User: The target is a WGR domain-containing protein from Pseudomonadota.

Target sequence: MVARARWETVQRWYEAELVRDLLGDWVLMRRWGSKTSRQHGELSHLVAGEAEGRQFIERINLVRLRRKPAYWRVY

Starting nanobody: EVQLVESGGGVVQPGGSLRLSCAASGFTLSDYAMYWYRQAAGIERELIAAIEAGGYTYYVDSVKGRFTISRDNSENTMYLQMNSLRAEDTGLYYCARGKDGIDISQFEEDVDSWGQGTLVTVSS

Here is the predicted structure of the unmutated complex.
């Protein structure tokens, strides 16, 4: 694992994790869910490198902060 | 004015196929995360498929391998190809626009704009 971030509201969570897999590919793993139900989802996809993956995490951060209610960053 | 108009719903036998369309106007569809939701009687609307501006797609487990989301940017239209339909797929299907291009984790209150829905009935 190279980088990790988590955002929350009272009722929801969102996580992103940048890893380099066993094949040497850069993978951004995204997960999300409700704290009050079983509703959740996940999506993994390739990114071109560490810098692009970290930039993607920062784009996610901006999106989370613009939610209503806004997410707060846990880590 | 942002508008989303769904079409293509109908009555189909189990195992059959339908293709839904979502014609968008007032914005460029490929700049936004776009969603298909469905609502069965007596339950809340649920996300079933999504496509981000960058082209990443998401499906809930109950439709993976059966449904395919796509878009045609020259027609500003999103599609949902539904194959191997089951009775539990019956419901009102909505297209929806997210507030951003990279937010596939959409819950209903995070949707920016809704269509009016198209009815899909899978009768045994």

Expert: All structures and binding effects here are computed predictions, not measurements.

User: What happens with F107V, in the nanobody's CDR3?

Expert: The result is a large predicted loss. In the starting design, the F107 ring lies against target R12, G33 and Q39, but with valine there is no reliable model of the complex. A short, branched side chain probably cannot cover the same surface. The starting design remains the baseline.

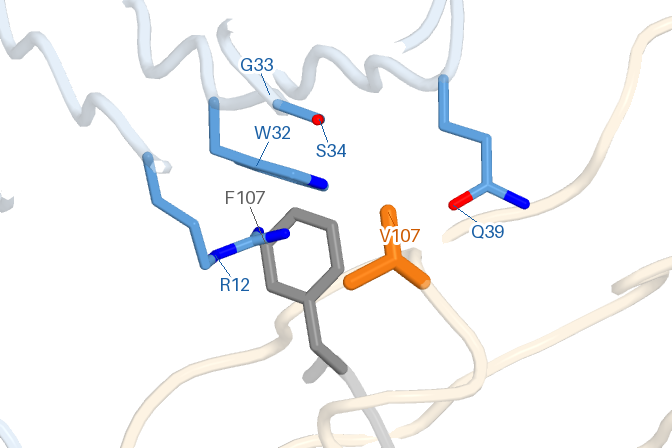
F107V beside target R12, G33 and Q39, with the old side chain gray, the new one orange and target residues blue. Dashes in these pictures mark polar contacts in a single prediction; some don't hold up in repeat predictions, and the text doesn't count them.

User: And F107L?

Expert: Leucine is also predicted to be very damaging, and the binder's placement is again uncertain. It is larger than valine and still hydrophobic, so the two variants together suggest that the flat aromatic ring matters, perhaps because it packs well against target R12.

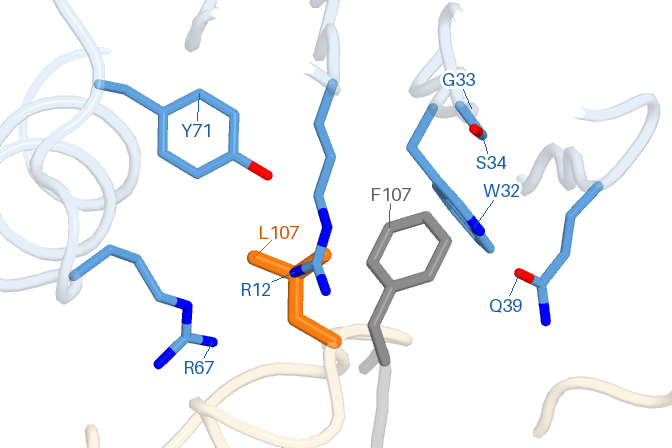
F107L, superimposed on the earlier design's pose, near target R12, G33 and Q39.

User: How does D110Y, also in CDR3, fare?

Expert: It is predicted to be tolerated, with essentially no change. D110 forms salt bridges with target R12 and R67. Tyrosine instead hydrogen-bonds to target R12 and Y71 and rests against R67, while binder Q106 gains a hydrogen bond to target W32. These contacts may offset the lost charge pairing, but the baseline keeps D110.

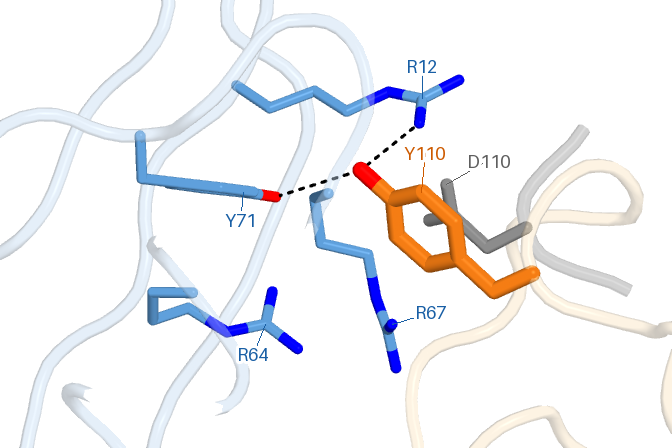
D110Y among target R12, R64, R67 and Y71.

User: What about V111I, next door?

Expert: This replacement brings a predicted loss, so valine stays. Neither side chain keeps a stable contact with the target, which leaves the result unexplained by the interface.

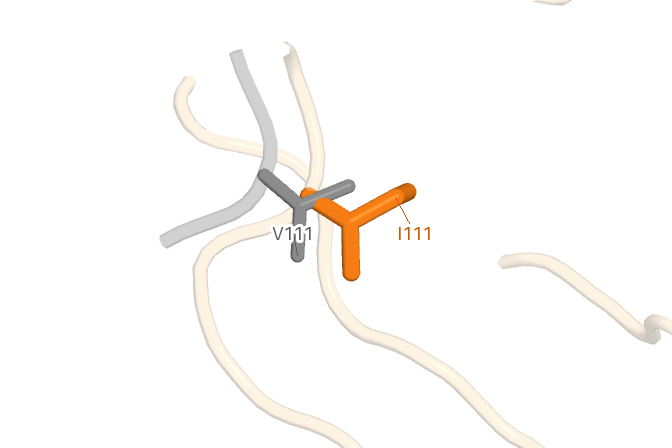
V111I, with no target residue near enough to draw.

User: What does S105P do in CDR3?

Expert: It gives a predicted gain and becomes the new baseline. Serine only grazes target W32, and proline has no lasting target contact. Elsewhere, binder D103 stops packing against target R67, and binder F107 loses target G33 and Q39. These losses do not account for the gain, though proline's restricted backbone may favor a useful loop shape.

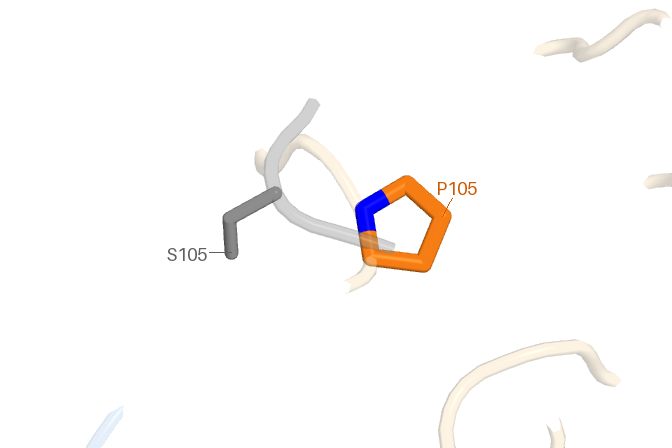
S105P, with the old binder superimposed on the new pose and no target residue within drawing range.

User: With P105 in place, what is the effect of Y56N in CDR2?

Expert: Y56N is predicted to be advantageous, and the baseline now carries S105P+Y56N. Tyrosine lies against target H45 and F56 and hydrogen-bonds to the backbone of target L46. Asparagine keeps only the H45 contact. A compact polar group may sit more comfortably beside this target strand, although no new contact explains the improvement.

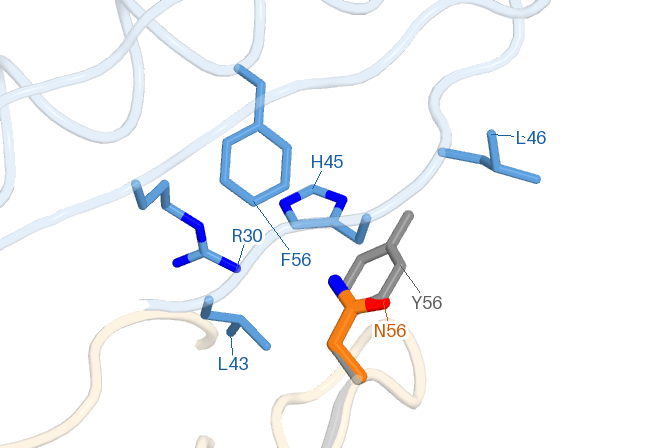
Y56N near target H45, L46 and F56.

User: Back in CDR3, how does D103E compare?

Expert: It causes a large predicted loss, despite preserving the charge. Both acids form salt bridges with target R64 and R67, but glutamate gives up aspartate's packing against target V63. Neighboring binder I102 also loses target I60 and V63. The extra methylene may keep the charges paired at the cost of the loop's close fit to the target helix.

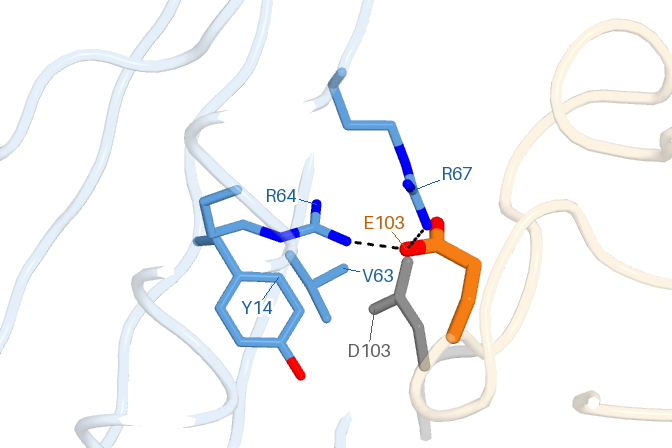
D103E with target Y14, V63, R64 and R67.

User: And D100T, in the same loop?

Expert: Threonine is predicted to be highly damaging. D100 sits against target V63 and makes salt bridges with R66 and R67, whereas neutral threonine merely brushes V63. Binder I104 also loses target L43. A new hydrogen bond from binder Q106 to target Y71 appears to be poor compensation for the missing charge pairs and packing.

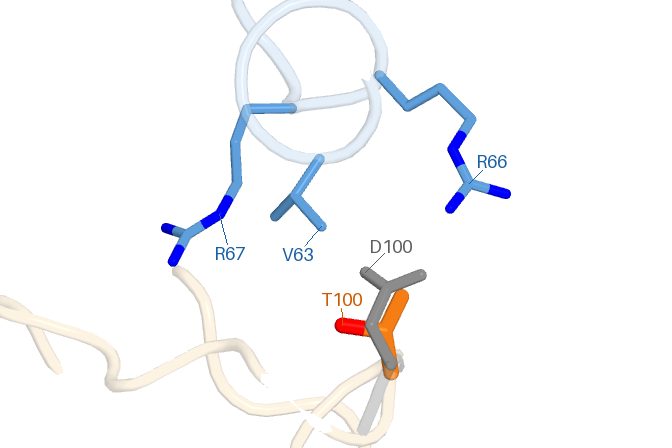
D100T beside target V63, R66 and R67.

User: What comes of Q106P?

Expert: A large loss is predicted. Glutamine contacts target G33, while proline finds no steady partner. Binder I104 gains a backbone hydrogen bond to target Y14, and binder P105 now meets target W32, so the loop seems to settle differently. The constraint of proline may suit position 105 yet distort CDR3 one residue later.

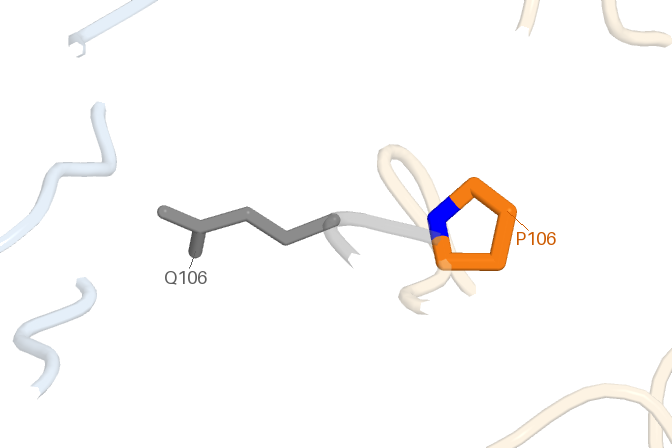
Q106P, with the old binder overlaid on the new pose and no target residue close enough to show.

User: How about G101P, earlier in CDR3?

Expert: This too is predicted to be severely damaging. Glycine makes only glancing contact with target R59, and proline makes none that persists. So small a change in contacts explains little. The loop may need backbone angles that glycine allows and proline forbids.

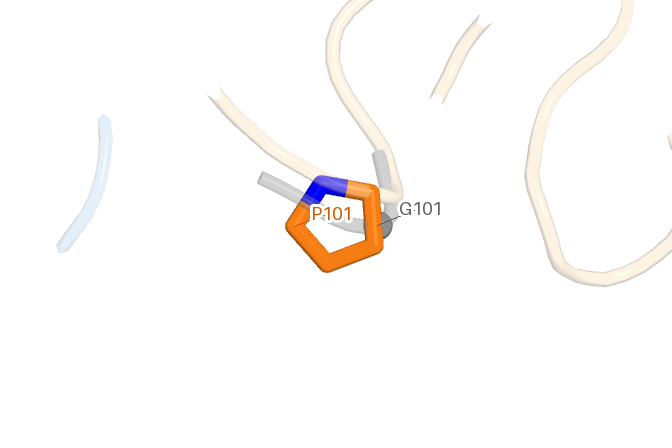
G101P, with no target residue in drawing range.

User: Returning to CDR2, what does N56F give?

Expert: It gives a large predicted loss against the S105P+Y56N baseline. Asparagine and phenylalanine both lean on target H45, so the contacts do not reveal why. Phenylalanine has nearly the bulk of the original tyrosine without its hydroxyl, and either size or lost polarity could count against it.

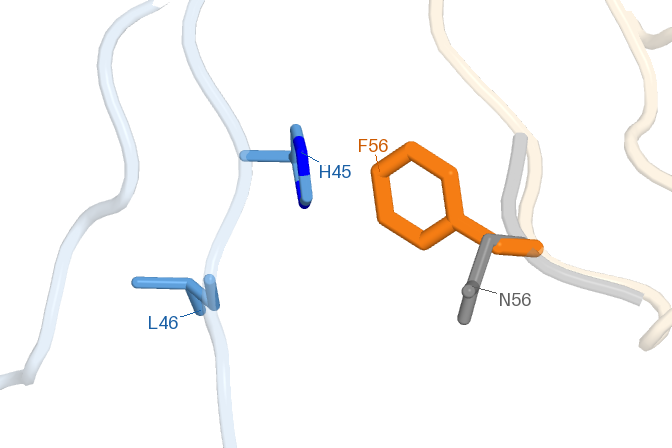
N56F near target H45 and L46, with the old binder overlaid on the new pose.

User: And N56Q, which keeps the amide?

Expert: Glutamine is predicted to be very damaging as well. It retains the contact with target H45, but binder I104 loses target L43. Polarity alone thus seems insufficient. Asparagine outperforms tyrosine, phenylalanine and glutamine, which suggests that its shorter reach matters.

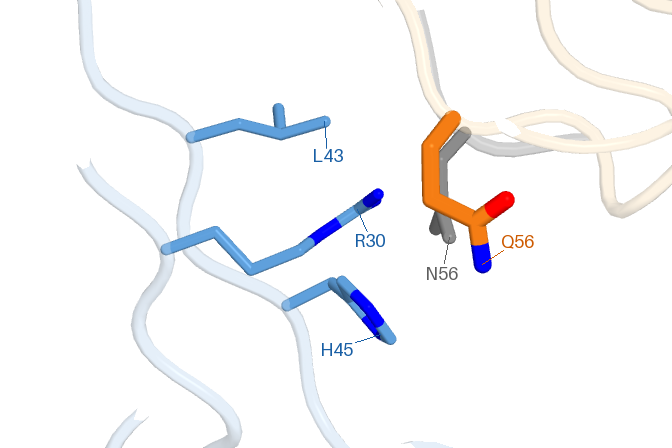
N56Q beside target R30, L43 and H45.

User: What is the outcome for D100M in CDR3?

Expert: The predicted loss is large. Aspartate engages target V63, R66 and R67, while the methionine variant cannot be placed on the target with confidence. Like threonine, methionine has no charge to offer the arginines, supporting the idea that this position needs an acid.

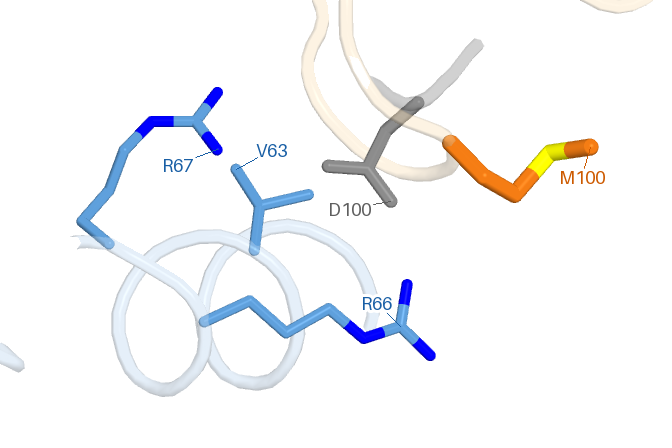
D100M, superimposed on the earlier design's pose, near target V63, R66 and R67.

User: How does Q106H turn out?

Expert: Histidine is predicted to be damaging. In place of glutamine's contact with target G33, it lies against target W32 and H40, hydrogen-bonding to W32 and the H40 backbone. Binder Y58 gains target G41, but binder I104 loses target L43. Accommodating the ring may disturb hydrophobic packing that is worth more than the added contacts.

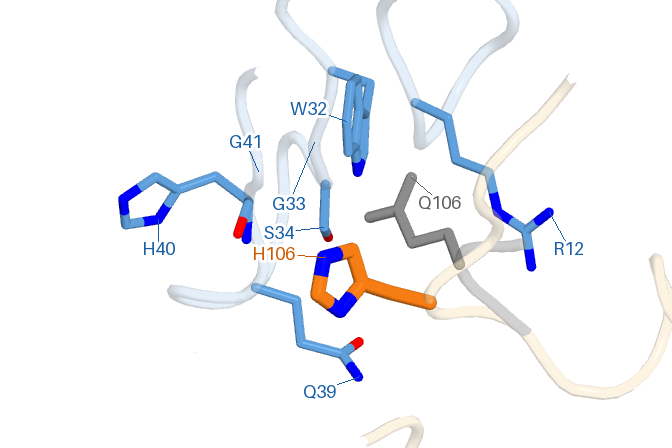
Q106H among target W32, G33, H40 and G41.

User: What happens with Y58N in CDR2?

Expert: That variant shows a large predicted loss. Y58 rests on target W32, and with asparagine no dependable binding arrangement emerges. A small amide probably cannot replace the broad surface that tyrosine presents to tryptophan.

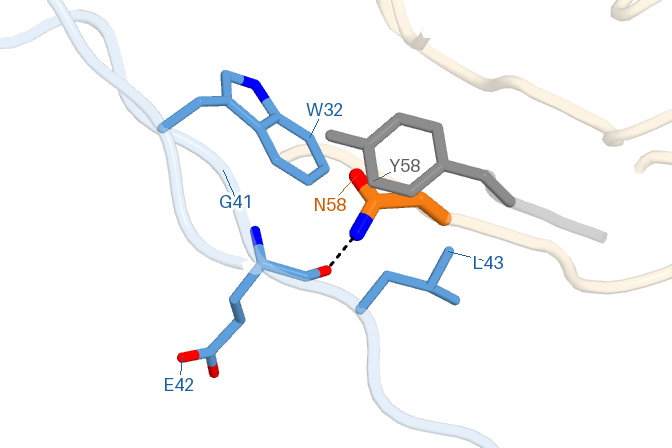
Y58N near target W32, G41, E42 and L43.

User: And I102F in CDR3?

Expert: It is predicted to be strongly damaging. Isoleucine nestles against F56, R59, I60 and V63 on the target helix, whereas phenylalanine keeps only F56 and R59. Both side chains are hydrophobic, so shape is the likely issue: the rigid ring seems unable to follow the same surface.

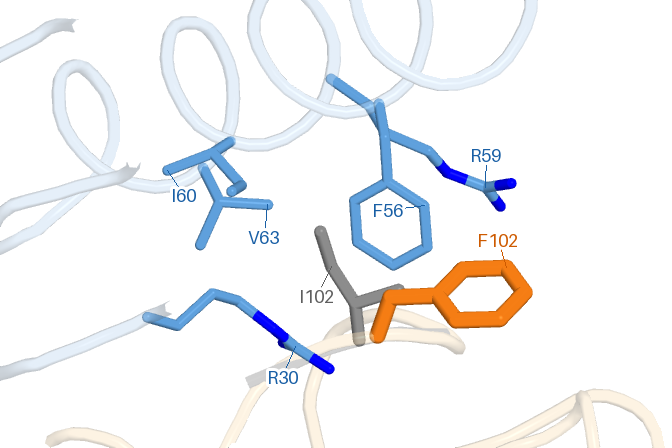
I102F against target F56, R59, I60 and V63.

User: Which design is best overall, and what does this target want from a binder?

Expert: The best is S105P+Y56N, a large predicted gain over the starting nanobody, with a confidently modeled interface.

Final sequence: EVQLVESGGGVVQPGGSLRLSCAASGFTLSDYAMYWYRQAAGIERELIAAIEAGGNTYYVDSVKGRFTISRDNSENTMYLQMNSLRAEDTGLYYCARGKDGIDIPQFEEDVDSWGQGTLVTVSS

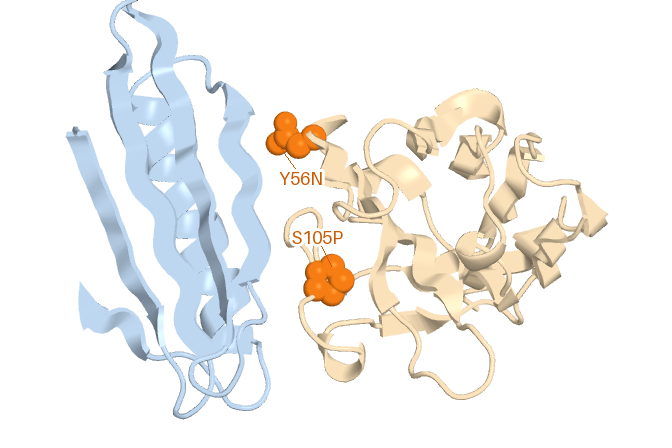
The final complex, with the target pale blue, the binder pale orange and the S105P+Y56N side chains as orange spheres.

The predictions favor an acidic CDR3 facing the target's arginines. Binder D100 pairs with target R66 and R67, binder D103 with target R64 and R67, and binder D110 with target R12 and R67. Charge appears important at 100 and aspartate's short length at 103, while 110 also accepts a hydrogen-bonding tyrosine.

They also favor closely fitted hydrophobic side chains: binder I102 on the target helix, binder I104 against target W32 and L43, and the aromatic rings of binder Y58 and F107 on target W32 and R12, respectively. In CDR2, compact N56 meets target H45, and binder E52, never varied, pairs with target R30. Binder G101 and P105 probably support the shape of CDR3, and Q106 and V111 are best retained.

The models argue against removing the rings at 58 or 107, neutralizing 100, enlarging N56, I102 or D103, and placing proline at 101 or 106. Predicted binding seems to depend more on preserving this fit than on adding contacts.